# Side-chain edits in a minibinder against anti-sigma factor antagonist

Target, anti-sigma factor antagonist: MNLATEQIGEVLLVMPEGQINSANAAGIEADLVAQIEKGARKVALDLSRLDYISSAGLRVVLVLAKRLKQSAGALVLCSIQPQVREVFDISGFLAILTVTDTREQALQKLG

Starting binder: PSIPELLAANERRRRAWVRLKRRLQREVAAAGGGPRHRRLAAALQETIEMLEVLAEMKEWIKGM

All structures and binding changes here are computed predictions, not lab measurements.

## Candidate 1: Glu56→Met

With Glu56→Met, the binder may well bind the target more avidly. On helix 2, Glu56 forms a salt bridge with target Arg59. Methionine gives that up but touches both Arg59 and target Leu62, suggesting that nonpolar coverage matters more than charge here. The binder's Gly63 backbone also gains a hydrogen bond to target Lys69. This becomes the reference, the best design so far and the base for further edits.

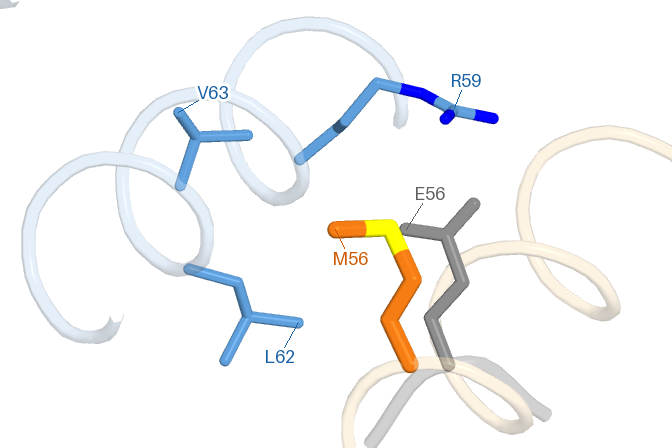
Glu56→Met beside target Arg59, Leu62 and Val63, with the old side chain gray, the new one orange and target residues blue. Throughout, dashed lines are the polar contacts of just the one model drawn; the text goes by what most predictions agree on, which may be fewer bonds.

## Candidate 2: Arg13→Met/Glu52→Arg/Ile61→Ala

Predicted binding after Arg13→Met/Glu52→Arg/Ile61→Ala moves sharply downward, and no reliable bound arrangement emerges. In the reference, Arg13 hydrogen-bonds to the target's Ile90 backbone, Ile61 rests on target Ile96, and Glu52 grazes target Arg59. Lost contacts or charge repulsion could each contribute.

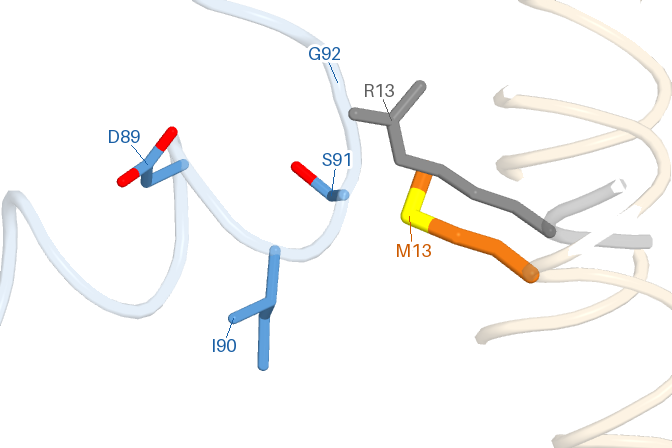
Arg13→Met near target Ile90, Ser91 and Gly92.

## Candidate 3: Glu49→Leu/Val53→Tyr/Met56→Gln

Modelled binding deteriorates badly after Glu49→Leu/Val53→Tyr/Met56→Gln. Tyr53 adds a hydrogen bond to the target's Ser91 backbone, but Gln56 loses target Leu62 and Leu49 only skims the surface. Binder Met57, Ile61 and Gly63 also lose contacts, so the bulky tyrosine may be displacing helix 2.

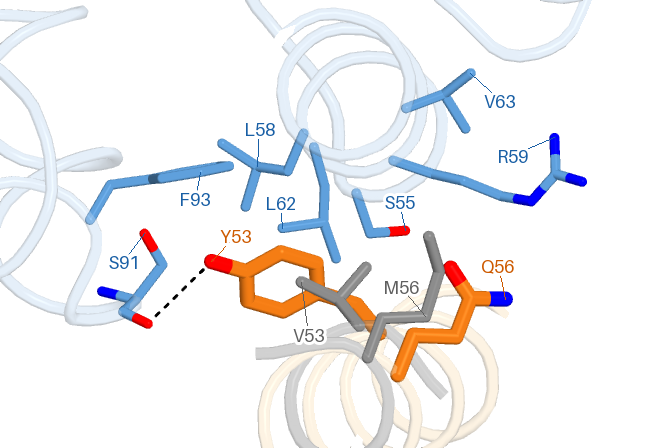
Val53→Tyr/Met56→Gln with target Leu58, Arg59, Leu62, Ser91 and Phe93.

## Candidate 4: Leu6→Val

For the binder carrying Leu6→Val, predicted association is disfavored relative to the reference. Leu6, on helix 1, lies against target Ile96, which the shorter valine hardly reaches. Length apparently counts as well as hydrophobicity.

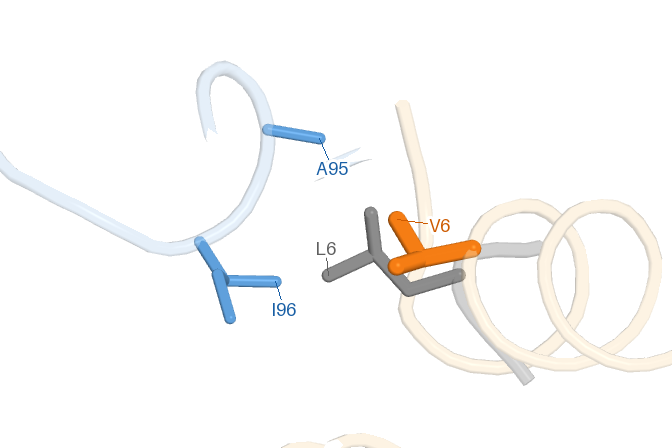
Leu6→Val beside target Ala95 and Ile96.

## Candidate 5: Met57→Ile

Bearing Met57→Ile, the binder is expected to bind less strongly. Isoleucine keeps target Leu62, Phe93 and Ile96 while trading Gly92 for Ser91. Binder Trp17 and Leu54 gain contacts, but Arg13 loses its hydrogen bond and Val53 leaves target Phe93. The branched side chain may seat the helices less well than flexible methionine.

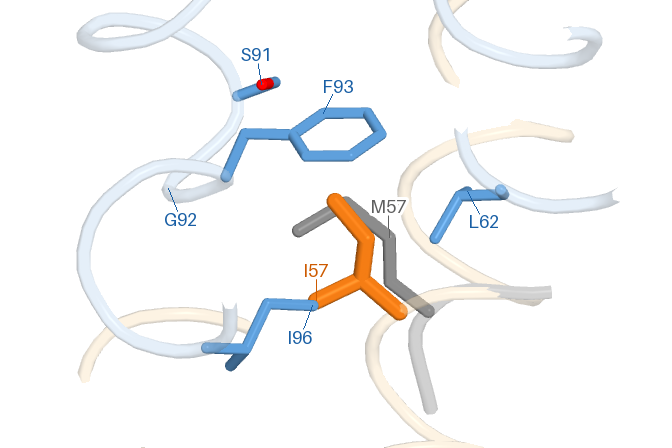
Met57→Ile among target Leu62, Gly92, Phe93 and Ile96.

## Candidate 6: Met50→Ile

Met50→Ile is predicted to be strongly affinity-reducing. Methionine on helix 2 spans target Ser55, Leu58 and Ser91, whereas isoleucine retains only Ser55. Binder Met57 also loses target Leu62. This site probably needs methionine's reach.

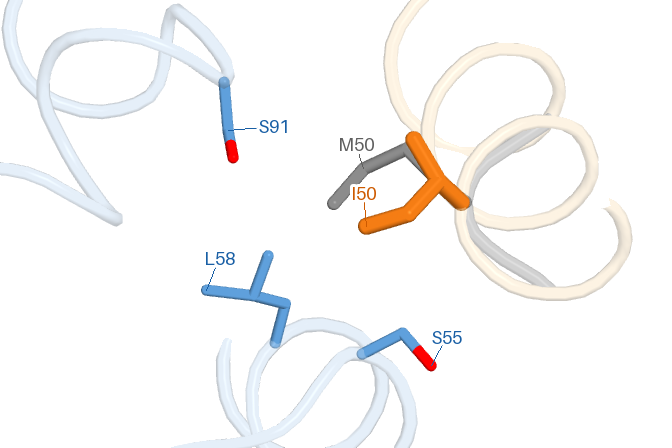
Met50→Ile with target Ser55, Leu58 and Ser91.

## Candidate 7: Leu6→Tyr

With Leu6→Tyr, the binder is predicted to bind less avidly. Tyrosine keeps target Ile96 and adds packing and a backbone hydrogen bond at target Ala95, but binder Arg13 loses its bond to target Ile90. Accommodating the ring may shift helix 1.

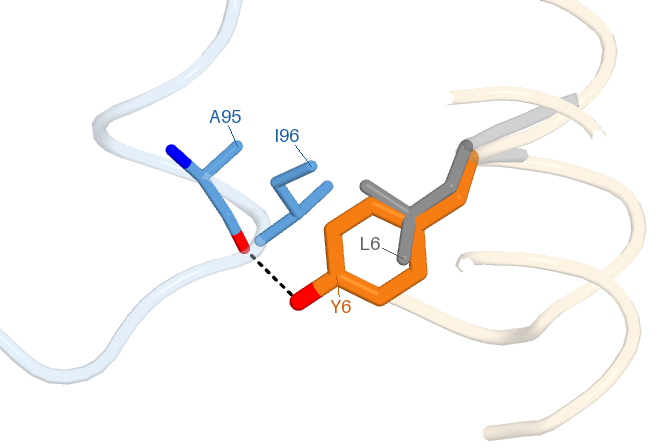
Leu6→Tyr beside target Ala95 and Ile96.

## Candidate 8: Glu46→Gln/Glu49→Gln/Trp60→Tyr

Computed binding after Glu46→Gln/Glu49→Gln/Trp60→Tyr stays about level, and the reference stands. Both glutamines merely brush target Ser55, so Glu46's hydrogen bonds disappear. Tyr60 keeps tryptophan's packing partners and picks up target Leu62 as binder Met57 releases it, but loses the bond to the target's Ile96 backbone. The contacts don't explain why these losses cost so little.

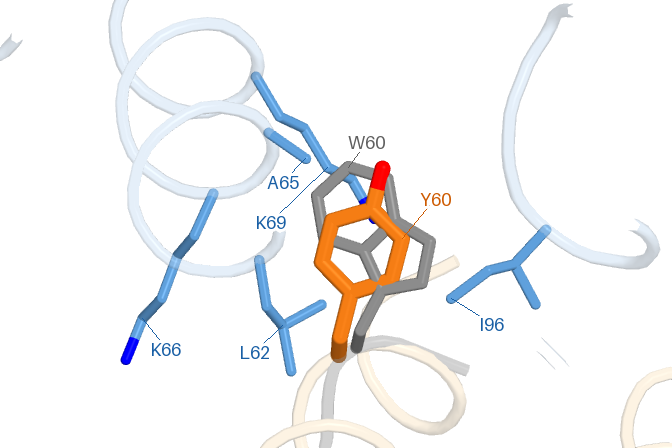
Trp60→Tyr among target Leu62, Ala65, Lys66, Lys69 and Ile96.

## Candidate 9: Arg13→Ser/Met57→His/Trp60→Tyr

Predicted binding deteriorates greatly after Arg13→Ser/Met57→His/Trp60→Tyr. Ser13 still bonds to target Ile90 but no longer covers Ser91 and Gly92, while the more polar His57 loses target Leu62. Tyr60 sits as it does in candidate 8, which casts suspicion on the other two edits without separating them.

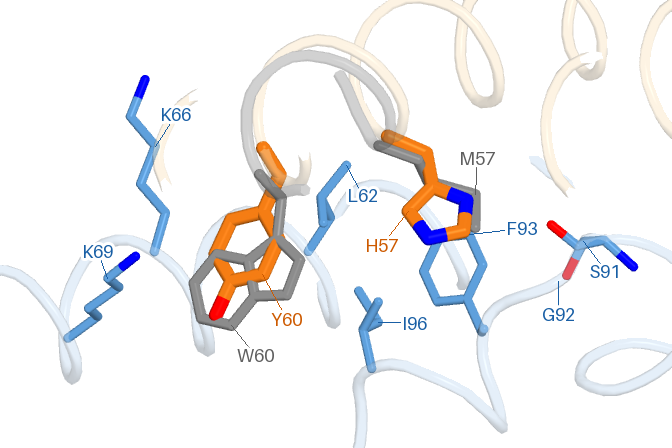
Met57→His/Trp60→Tyr with target Leu62, Lys66, Phe93 and Ile96.

## Candidate 10: Glu46→Asn/Glu49→Leu

For the binder carrying Glu46→Asn/Glu49→Leu, modelled association is favored over the reference. Asn46 keeps the hydrogen bonds to target Ser55 and adds one through its own backbone. Position 49 moves from target Ser55 to Ala56, a natural partner for leucine. The shorter residue at 46 may let helix 2 settle closer. Both edits join Met56 in the new reference.

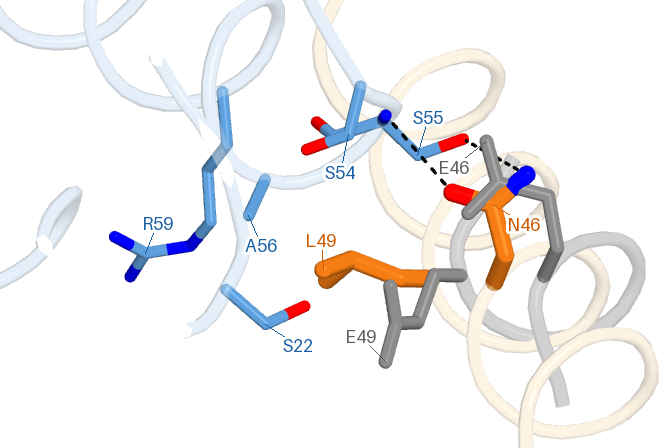
Glu46→Asn/Glu49→Leu near target Ser54, Ser55 and Ala56.

## Candidate 11: Arg13→His/Val53→Trp/Met64→Val

Bearing Arg13→His/Val53→Trp/Met64→Val, the binder is expected to bind far less strongly, and its placement becomes uncertain. Val53 normally nestles among target Leu58, Arg59 and Phe93, where tryptophan plausibly won't fit. Disturbing Arg13's bond to target Ile90 or Met64's contact with target Ile96 could also matter.

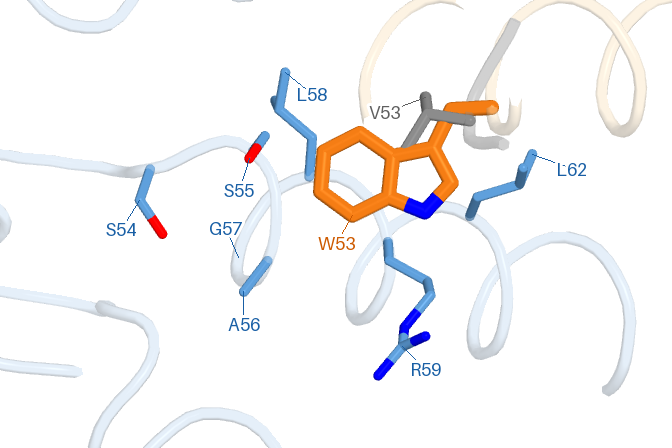
Val53→Trp near target Ser55, Leu58, Arg59 and Leu62.

## Candidate 12: Met50→Gln/Met64→Trp

Met50→Gln/Met64→Trp is computed to be strongly affinity-reducing. Gln50 hydrogen-bonds to target Ser55 but abandons Leu58 and Ser91, and binder Asn46 loses part of its bonding to that Ser55. The terminal Trp64 still touches target Ile96, so lost packing at 50 is the likelier cause, consistent with candidate 6.

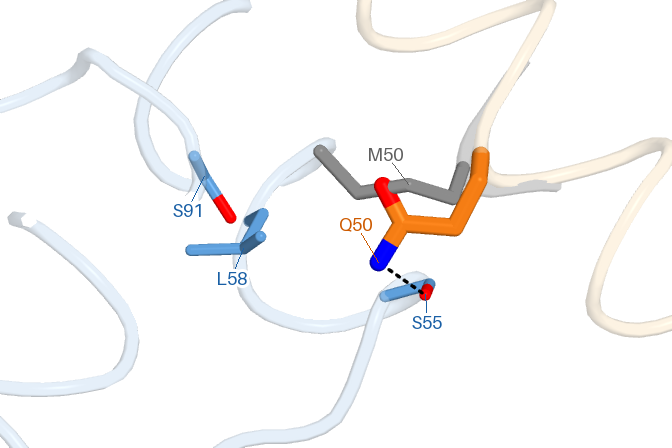
Met50→Gln with target Ser55, Leu58 and Ser91.

## Candidate 13: Asn46→Val/Leu49→Tyr

With Asn46→Val/Leu49→Tyr, the binder is predicted to bind much less avidly. Valine's side chain cannot hydrogen-bond to target Ser55, and Tyr49 leaves target Ala56. Farther along, Trp60's bond and Met64's contact with target Ile96 vanish, suggesting that the whole helix shifts.

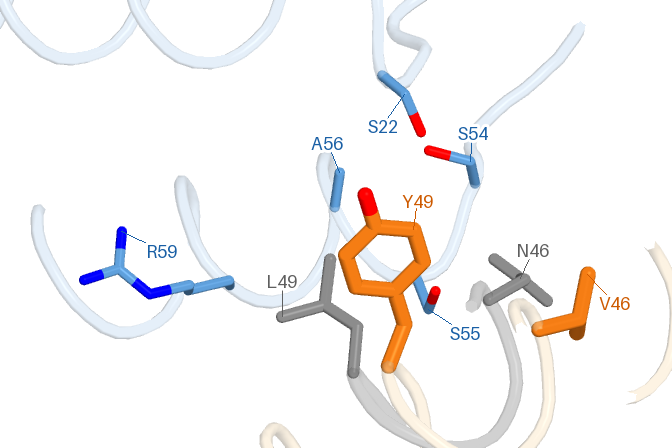
Asn46→Val/Leu49→Tyr near target Ser22, Ser55 and Ala56.

## Candidate 14: Leu49→Glu/Val53→Asp

Modelled binding after Leu49→Glu/Val53→Asp drops steeply, leaving no trustworthy complex to inspect. Earlier references accommodate Glu49, so Asp53 is the main suspect. Burying a carboxylate against target Leu58 and Phe93 should be costly, even with Arg59 nearby.

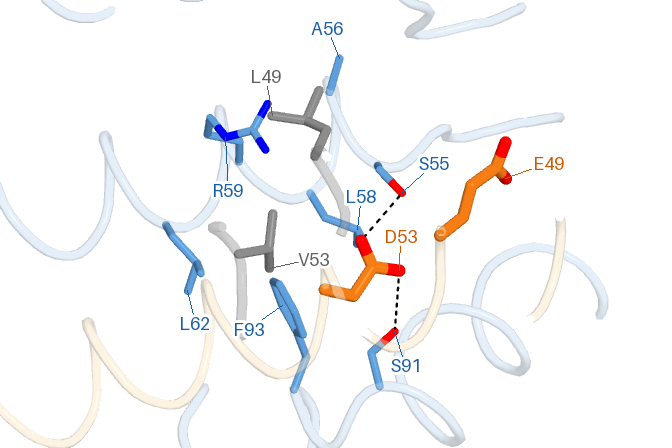
Leu49→Glu/Val53→Asp with target Ala56, Leu58, Arg59 and Phe93.

## Candidate 15: Asn46→Thr/Met64→Ile

Predicted binding deteriorates severely after Asn46→Thr/Met64→Ile. Threonine loses the hydrogen bonds to target Ser55 despite its hydroxyl, perhaps for lack of reach, and binder Met50 also leaves that serine. Ile64 gives up target Ile96 and only grazes Lys69. Either edit could be responsible.

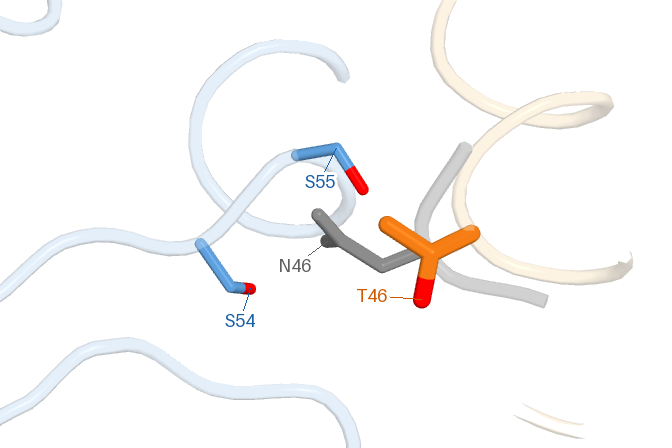
Asn46→Thr beside target Ser54 and Ser55.

## Candidate 16: Trp17→Asn/Asn46→Asp/Leu49→Ile

For the binder carrying Trp17→Asn/Asn46→Asp/Leu49→Ile, predicted association is favored over the reference. Asp46 preserves the hydrogen bonds to target Ser55 and adds packing there. That serine begins a helix, where exposed backbone NH groups should suit a carboxylate. Ile49 covers target Ser55 and Ala56, and binder Glu52 now leans on target Arg59. Position 17 has no consistent target contact before or after. All three edits are kept, though none can be credited alone.

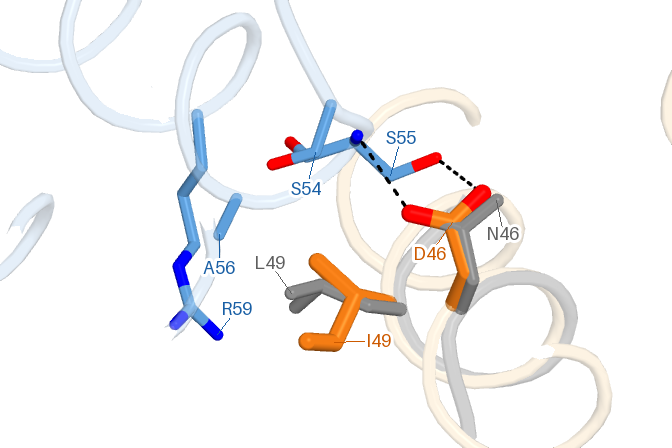
Asn46→Asp/Leu49→Ile near target Ser55, Ala56 and Arg59.

## What this target wants from a binder

Candidate 16 is the best overall and is predicted to bind far better than the start. It carries Trp17→Asn/Glu46→Asp/Glu49→Ile/Glu56→Met.

Final binder: PSIPELLAANERRRRANVRLKRRLQREVAAAGGGPRHRRLAAALQDTIIMLEVLAMMKEWIKGM

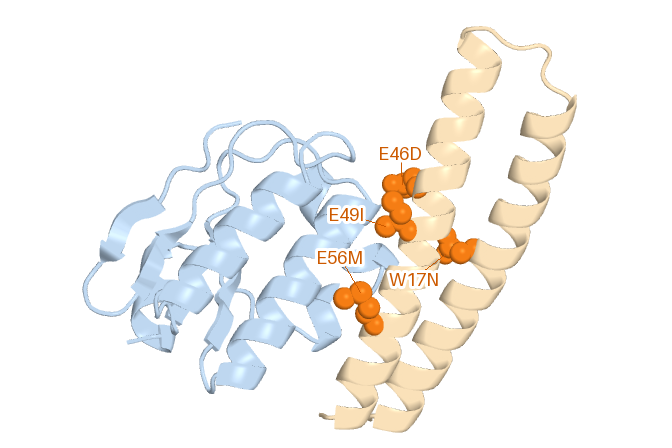
The final complex, with the target pale blue, the binder pale orange and side chains that differ from the start as orange spheres.

The predictions favor a mostly nonpolar face on binder helix 2, with a short polar anchor at 46. Asp or Asn there bonds to target Ser55, paired with Ile or Leu at 49 against target Ala56. Long, flexible methionines at 50, 56 and 57 and a compact Val53 cover the target's Leu58, Leu62, Phe93 and Ile96 patch. An aromatic at 60 lies along target Lys66 and Lys69, and Glu52 forms a salt bridge with target Arg59.

At the edges, the favored design keeps Leu6, holds Arg13 against the target's Ile90 backbone, and rests Ile61 and Met64 on target Ile96.

Single edits argue against isoleucine at binder positions 50 and 57, and valine or tyrosine at 6. Combined edits argue, less directly, against bulk or charge at 53, Val or Thr at 46, and polar replacements for the central methionines. In these predictions, a new hydrogen bond is no guarantee of a gain when existing contacts are lost.